A nanobody against a bacterial death-on-curing family toxin

The surface covered by the binder was a stretch of helices on the toxin, bordered by strands and by loops near both ends of the chain. The target belongs to the death-on-curing family of bacterial type II toxin-antitoxin systems. All structures and binding outcomes here came from computer modelling, and none was measured.

Target sequence: MSRGPRWIPLQAVIDLQQEQIAEHGGLPGVQQPGGLEAALARPRQLQAYGNKPDLCALAAAYAWGISKNHPFVDGNKRMALLAIYVFLGLNGWHLDAREEEAFRVIMALAEGGLDEDELAAWIRANSLKATRR

Starting nanobody: EVQLVESGGGLVQPGGSLRLSCAASGYTLSLMYMGWYRQAPGKGREFVAAIDLFGGTEYADSVKGRFTISRDNSKNTVYLQMNSLRAEDTAVYYCAAQTIMRPTYEYWGQGTQVTVSS

Predicted starting complex, target first:
Amino acid sequence: MSRGPRWIPLQAVIDLQQEQIAEHGGLPGVQQPGGLEAALARPRQLQAYGNKPDLCALAAAYAWGISKNHPFVDGNKRMALLAIYVFLGLNGWHLDAREEEAFRVIMALAEGGLDEDELAAWIRANSLKATRR
Amino acid sequence: EVQLVESGGGLVQPGGSLRLSCAASGYTLSLMYMGWYRQAPGKGREFVAAIDLFGGTEYADSVKGRFTISRDNSKNTVYLQMNSLRAEDTAVYYCAAQTIMRPTYEYWGQGTQVTVSS
């Protein structure tokens, strides 16, 4: 890799939440802006100060931060899942799991039944290199 | 149901330019990737260019420096500016799109013909 990972822009996450609400219902918006910024900073901090995290650990850090900080009015679990897909996609990988299973994994994370390292392991076991060419 | 409609193809002399457009309709989710492929008669489909939702671009080596992909998220439209066209660029150009939660391109347009001839 010629440089570090591509990170998810703040505005992109805000826009995606609005689209998810438009499709699935609920209220758009960020209820805790500082919590959202902290969630998006967590993977960058993990790379800077952590023990050589891979892309899957960084994707898990996004999902954990959004799930823990609950920054949106609605759709926090779905946004945690989408962050995994978006981050991996930006970096040439795809989470290849049934949507129902992936959502159940995120629900378990939110309820405390799965920790961040276990999430990273699940992401690692279910990710494939993107084949856009 | 996403539908992709290409436009802007036509006949052009070598060294000329064309701008292709691809408009997505019926869409309420972000298209994570949009791109262009081309297929000349009797040949396989070949990648030309792609752009992600956040402006990151990728190009086939054969078009780098001559083609520019861009995206207008407010209109769900992607463009391909094709400059310094050559006979070898003659093909049907297809727009393709991939949503965030899918592993590959799953929506394709009907194609627009580009012909470069002297």

Residues are numbered sequentially along each chain, without an antibody numbering scheme, and all substitutions are in the binder. The starting design, which could not be placed reliably on the toxin, was the first running best.

1. With M32L in CDR1, G56D in CDR2 and M101L in CDR3, computed binding went down. Neither this variant nor its parent had a dependable pose, so no contact could explain the difference.

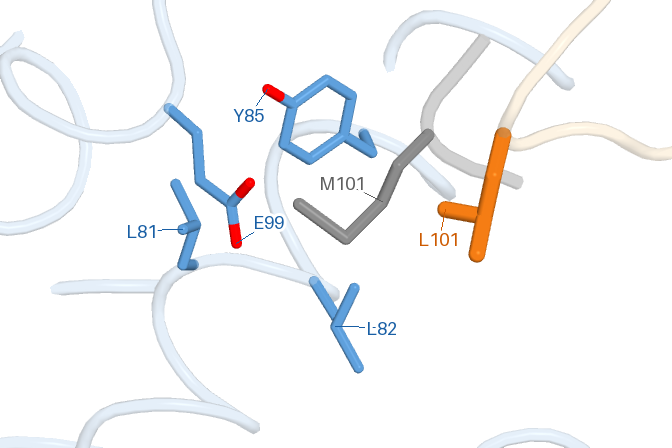
Binder substitution M101L near target Leu81, Leu82, Tyr85 and Glu99, with the old side chain gray, the new one orange and target residues blue. Throughout, dashed lines are the polar contacts of just the one model drawn; only those that persist from model to model count as bonds in the text.

2. Pairing M32L with E58D in CDR2 sent computed binding up. A defined pose emerged, in which binder Asp58 formed a salt bridge with target Arg133, while Leu32 had no consistent partner. The shorter acid may have suited the toxin's basic tail, although neither substitution was tested alone. Both were carried into the new running best.

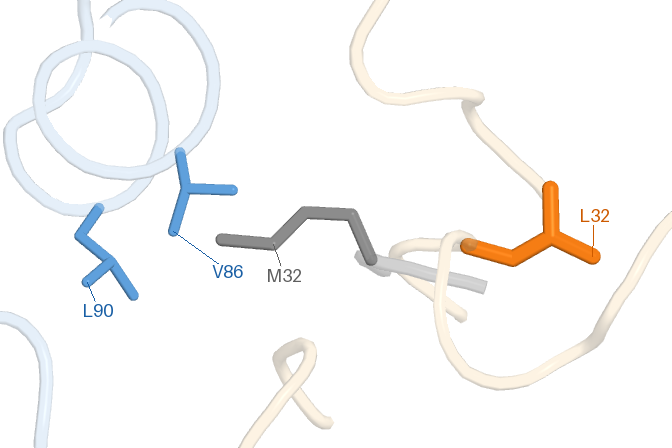
Binder substitution M32L, with target Val86 and Leu90.

3. P103R in CDR3 brought computed binding down. Like the proline, the arginine lay against target His94 and Leu128 and shared a backbone-to-backbone hydrogen bond with Thr131. Binder Met101 also gained contact with target Glu99. These contacts did not explain the decline, and the proline stayed.

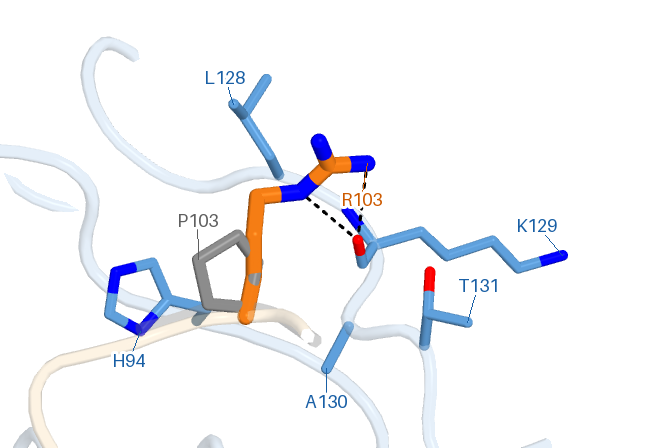
Binder substitution P103R, with target His94, Leu128, Lys129, Ala130 and Thr131.

4. Computed binding went far down with G56M and D58Y in CDR2 and Q98A in CDR3, and the pose became uncertain. Binder Gly56 had only grazed target Arg6, but Asp58 had paired with Arg133 and Gln98 had hydrogen-bonded to Arg132. Removing these polar partners of the toxin's tail was a plausible cause, though the added methionine could also have contributed.

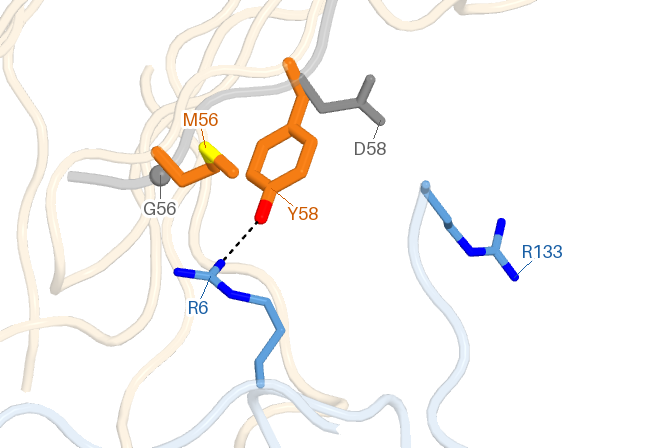
Binder substitutions D58Y and G56M, with target Arg6 and Arg133.

5. Y33L alone, in CDR1, drove computed binding sharply down. The tyrosine had rested against target Gly89 and Arg132, and with leucine no reliable pose remained. A flat ring can cover the backbone exposed at a glycine and lie alongside an arginine, which a shorter, branched side chain probably could not match.

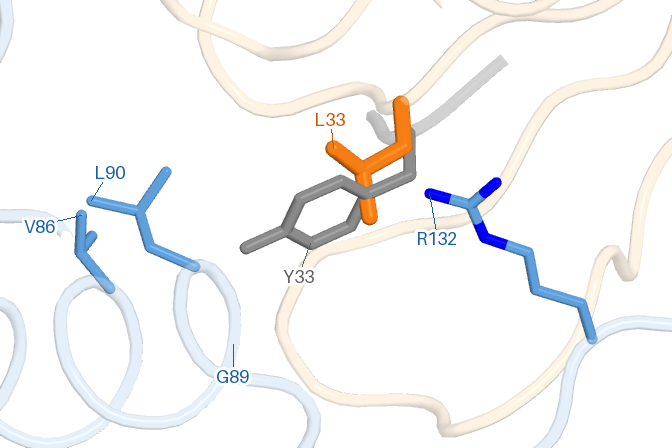
Binder substitution Y33L, with target Val86, Gly89, Leu90 and Arg132.

6. The combination of F54I in CDR2 with Q98K and M101L in CDR3 moved computed binding up. Binder Phe54 had touched target Ile8, Pro9, Ala12, Val86 and Leu90; the smaller isoleucine sat against Arg6, Pro9 and Leu90. Lys98 hydrogen-bonded to the backbone of target Thr131, where glutamine had bonded to Arg132. Leu101 kept methionine's contact with target Tyr85 and added Leu82, but lost a backbone hydrogen bond to His94.

Elsewhere, binder Thr28 took over from Ser30 in bonding to target Glu19, Tyr33 left Arg132, and Pro103 lost its bond to Thr131. The interface had resettled too widely to credit any one substitution, and all three entered the running best.

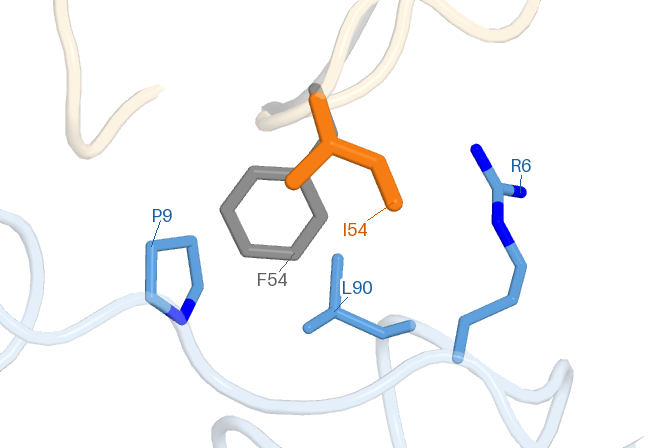
Binder substitution F54I, with the old binder laid onto the new pose beside target Arg6, Pro9 and Leu90.

7. L31N in CDR1, D52L in CDR2 and Y105F in CDR3 together took computed binding far down, leaving no trustworthy pose. Binder Leu31 had nestled among target Asp15, Leu16 and Glu19, and Asp52 had formed a salt bridge with Arg6, whereas Tyr105 had merely brushed Arg132. Putting an amide on a greasy patch and a hydrocarbon beside a charge seemed the likeliest costs.

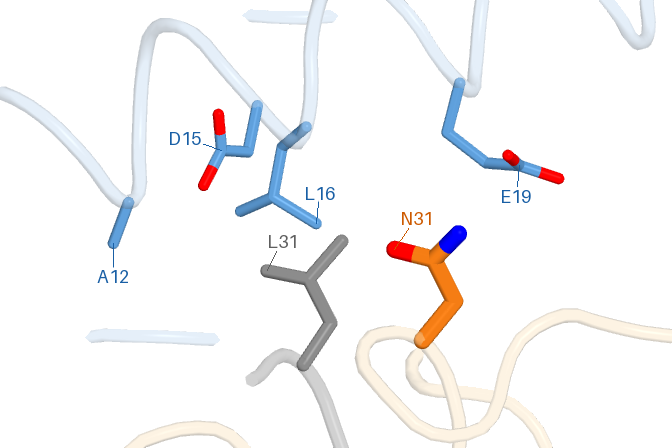
Binder substitution L31N, with target Ala12, Asp15, Leu16 and Glu19.

8. Y59R in CDR2 left computed binding about level. The tyrosine had scarcely touched target Arg133, and the arginine made a backbone hydrogen bond to it. Such a bond needs no particular side chain, which may be why the exchange mattered little. The running best kept its tyrosine.

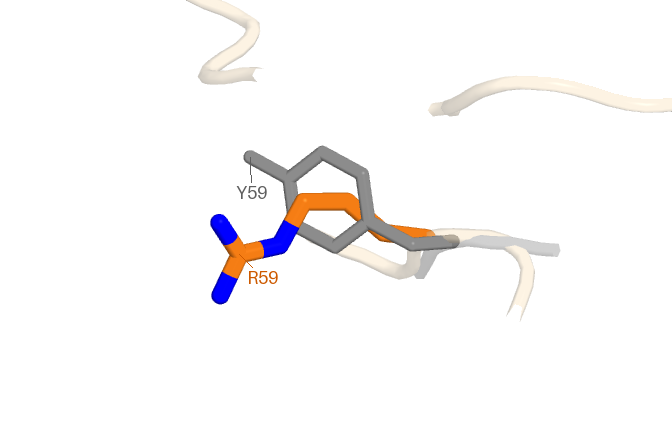
Binder substitution Y59R, with no target residue near enough to be drawn.

9. Under D52W, computed binding went down. The salt bridge to target Arg6 gave way to tryptophan packing against Val86, Gly89 and Leu90. CDR1 also shifted, with binder Tyr27 and Thr28 trading contacts at target Glu19 for Glu23, and Leu29 bonding to Glu19 through its backbone. The new nonpolar contact apparently did not repay the lost charge pair and the rearrangement.

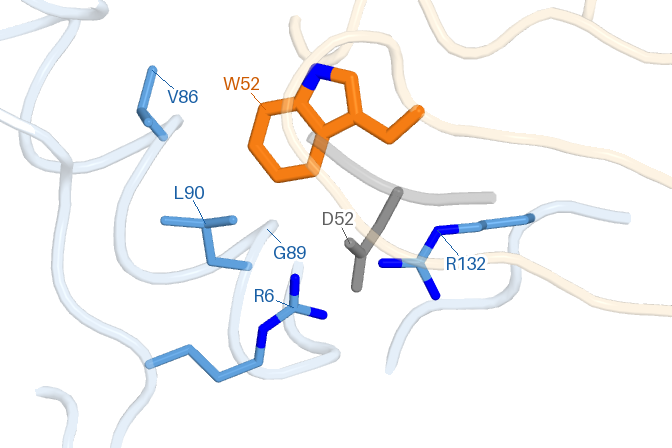
Binder substitution D52W, with target Arg6, Val86, Gly89, Leu90 and Arg132.

10. Y27K in CDR1 with D52Y sent computed binding steeply down, and the complex could no longer be modelled with confidence. Binder Tyr27 had leaned on target Glu19, and offering that acid a lysine did not rescue the variant. The loss of Asp52, the partner of target Arg6, was again suspect, though it was not isolated here.

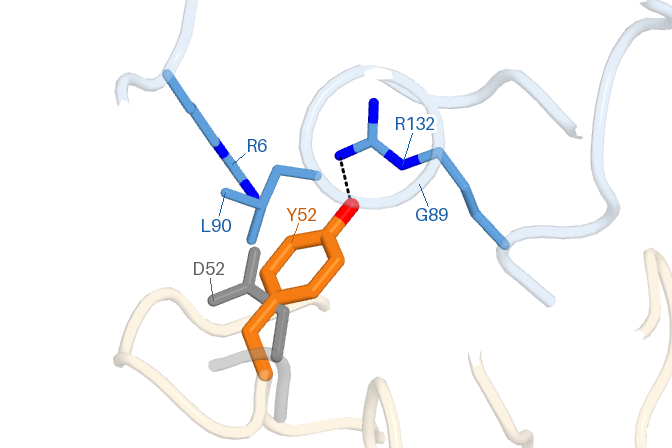
Binder substitution D52Y, with target Arg6, Gly89, Leu90 and Arg132.

11. Computed binding dropped a long way with T28H in CDR1, L53M in CDR2 and K98N in CDR3. His28 reached target Asp15 and Gln18 but lacked threonine's side-chain hydrogen bond to Glu19. Met53 added target Val86 to the existing Leu90 contact, while Asn98 lost the bond to Thr131 and only skimmed Arg132. Binder Tyr33 and Arg102 gained contacts with that arginine, but Ile100 came away from target Leu16, Leu82 and Tyr85. This nonpolar loss probably outweighed the gains.

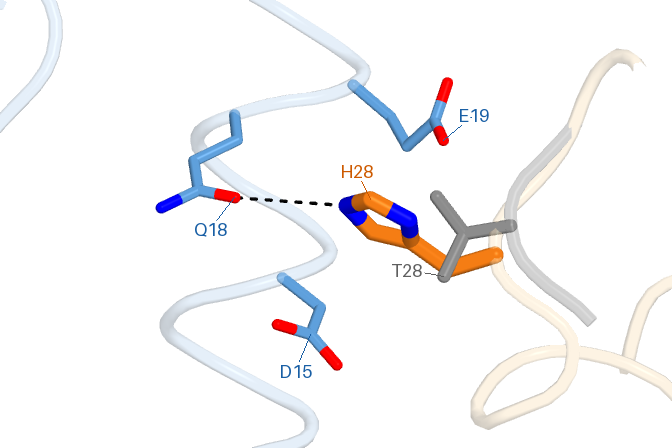
Binder substitution T28H, with target Asp15, Gln18 and Glu19.

12. D52G, combined with I100T and Y105Q in CDR3, pushed computed binding far down and left the pose unresolved. Binder Ile100 had fitted among target Leu16, Leu82, Tyr85 and Val86, a hydrophobic patch poorly suited to the smaller, polar threonine. However, the salt bridge to target Arg6 and a light touch on Arg132 were at stake too, so the cause could not be assigned.

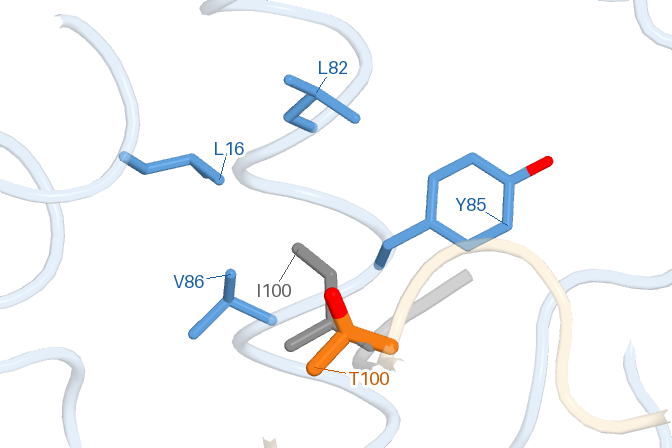
Binder substitution I100T, with the variant laid onto the earlier pose beside target Leu16, Leu82, Tyr85 and Val86.

13. P103R, made on the current running best, took computed binding up. Here the proline had touched only target His94, while the arginine also reached Leu128 and hydrogen-bonded to the backbone of Lys129. Binder Gly56 and Tyr105 gained contacts with target Arg132, as did Asp58 with Arg133, although Thr28 loosened its hold on Glu19. In variant 3 arginine had only duplicated the proline's contacts; now it added some, which may explain the reversal. The substitution joined the running best.

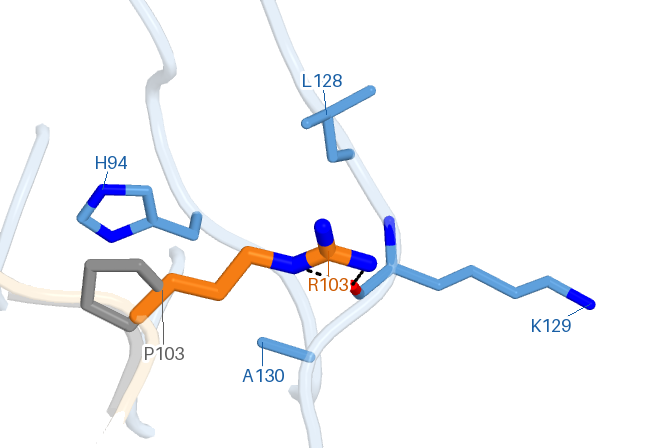
Binder substitution P103R, with target His94, Leu128, Lys129 and Ala130.

14. With S30Q in CDR1, G56D in CDR2 and R102N in CDR3, computed binding went far down. Binder Ser30 had hydrogen-bonded to target Asp15, but glutamine only grazed Ala12, and neighbouring Leu31 slipped off Asp15 and Glu19. Asp56 made a salt bridge with target Arg132 in place of glycine's backbone bond, while Asp58 lost its packing against Arg133. Position 102 stayed marginal to target His94. The disturbed CDR1 probably cost more than the new charge pair returned.

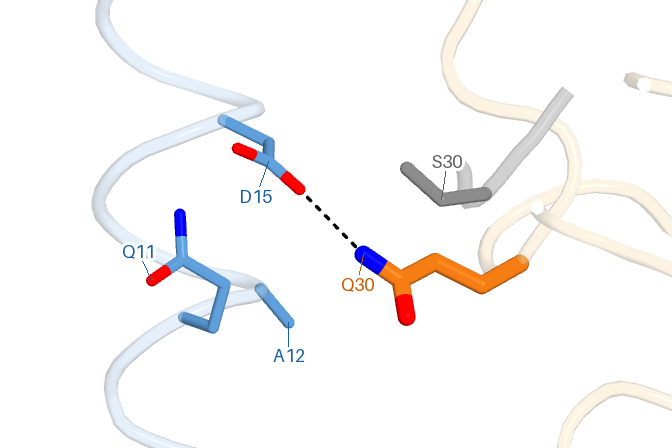
Binder substitution S30Q, with target Gln11, Ala12 and Asp15.

15. When S30Q and R102N were joined by I54A, computed binding went down. Gln30 lay against target Ala12 instead of bonding to Asp15, Leu31 again lost Asp15 and Glu19, and Asn102 remained peripheral. Ala54 kept target Arg6 but gave up Pro9 and Leu90, and binder Asp52 lost its salt bridge to Arg6. New contacts from binder Thr28, Leu53 and Ile100 apparently did not compensate.

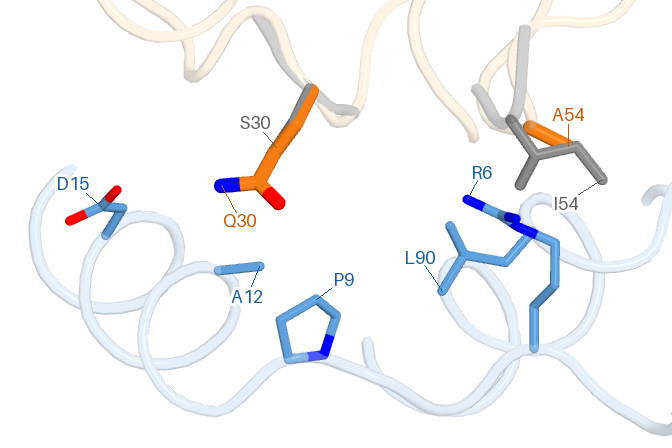
Binder substitutions I54A and S30Q, with the old binder laid onto the new pose beside target Arg6, Pro9, Ala12, Asp15 and Leu90.

16. Y33M, I54A and the CDR3 substitution T104G produced a large fall in computed binding. Binder Tyr33 had covered target Gly89 and hydrogen-bonded to the backbone of Leu90, whereas methionine made no lasting contact. Ala54 stayed near target Arg6, Pro9 and Leu90, and position 104 had no steady partner either way. Binder Gly56, Asp58 and Lys98 all lost contacts with the toxin's tail. Together with variant 5, this suggested that the tyrosine helped seat the interface.

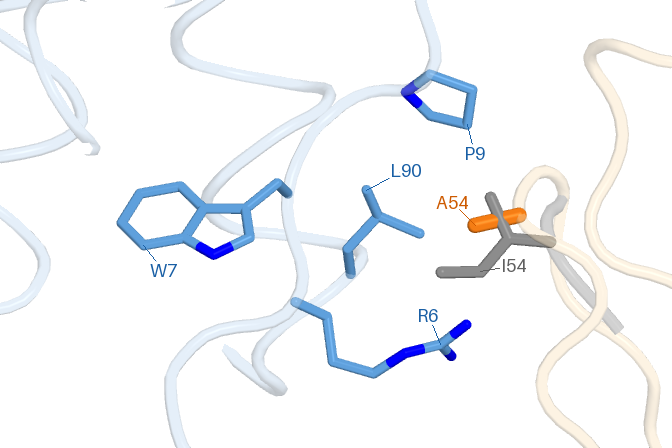
Binder substitution I54A, with target Arg6, Trp7, Pro9 and Leu90.

17. Computed binding went sharply down with Y27R and S30Q, both in CDR1. Arg27 left target Glu19 for a salt bridge with Glu23, and Gln30 abandoned Asp15 for Glu19 and Glu23. Binder Leu29 moved onto target Asp15 and Glu19, while Leu31 lost Asp15 and Leu16, and Thr28 lost its bond to Glu19. The loop seemed to have slid along the helix, gaining polar contacts at the expense of a better fit.

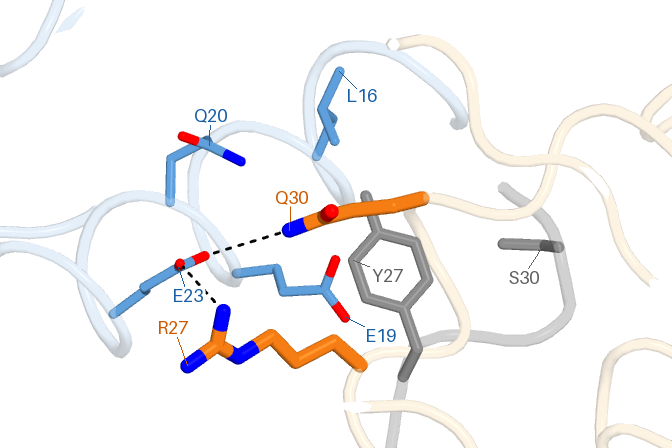
Binder substitutions S30Q and Y27R, with the old binder laid onto the new pose beside target Leu16, Glu19, Gln20 and Glu23.

18. I54A with G56D moved computed binding down. Alanine only just reached target Arg6 and Leu90 and no longer met Pro9. Asp56 formed salt bridges with target Arg6 and Arg132, but binder Asp58 again lost its packing against Arg133. The extra charge pairing apparently did not make up for the lost packing.

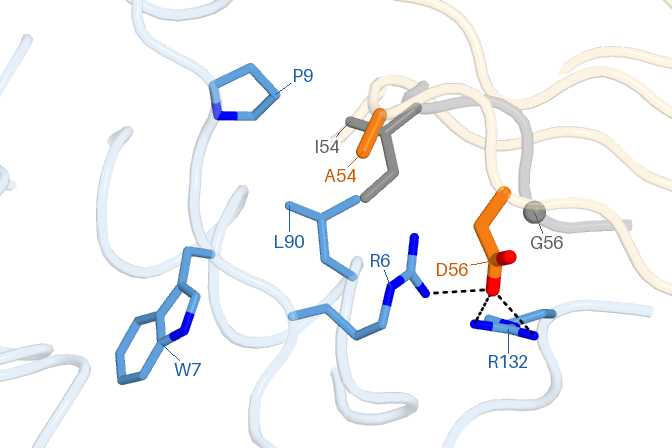
Binder substitutions I54A and G56D, with target Arg6, Trp7, Pro9, Leu90 and Arg132.

The best design overall was variant 13, carrying M32L, F54I, E58D, Q98K, M101L and P103R. Its computed binding was far above that of the start, and its interface was modelled with confidence.

Final nanobody: EVQLVESGGGLVQPGGSLRLSCAASGYTLSLLYMGWYRQAPGKGREFVAAIDLIGGTDYADSVKGRFTISRDNSKNTVYLQMNSLRAEDTAVYYCAAKTILRRTYEYWGQGTQVTVSS

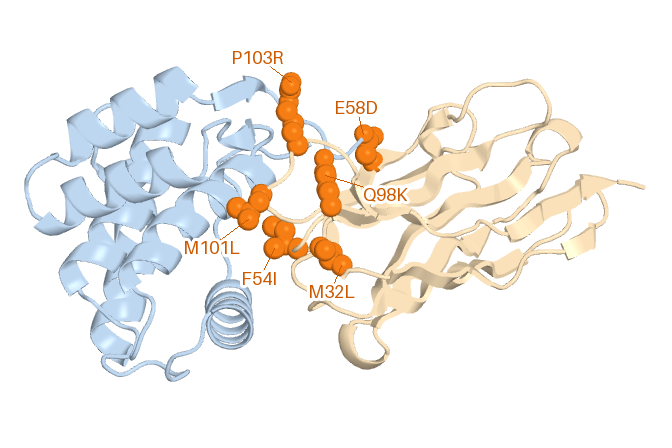
The whole final complex, with the target pale blue, the binder pale orange and side chains that differ from the start as orange spheres.

On the toxin's helices, the predictions favored nonpolar side chains of moderate size: binder Ile100 among target Leu16, Leu82, Tyr85 and Val86, Leu101 against Tyr85, Leu31 against Leu16, and Leu53 and Ile54 beside Leu90. Tyrosine was preferred at binder position 33, covering target Gly89 and bonding to the backbone of Leu90. Small hydroxyl side chains, binder Thr28 and Ser30, suited target Glu19 and Asp15.

At the basic loops, the predictions favored acids at binder positions 52 and 58, with Asp52 facing target Arg6 and Arg132 and Asp58 facing Arg133. Long basic side chains, binder Lys98 and Arg103, reached the target backbone at Thr131 and Lys129, although Arg103 helped only after other substitutions were in place.

The predictions argued against replacing Tyr33 or Asp52, each of which was costly to change on its own. From combined variants, they also discouraged shrinking binder position 54, making 31 or 100 polar, and enlarging 28 or 30. New salt bridges from binder positions 27 and 56 brought no net computed gain when established contacts were lost alongside them.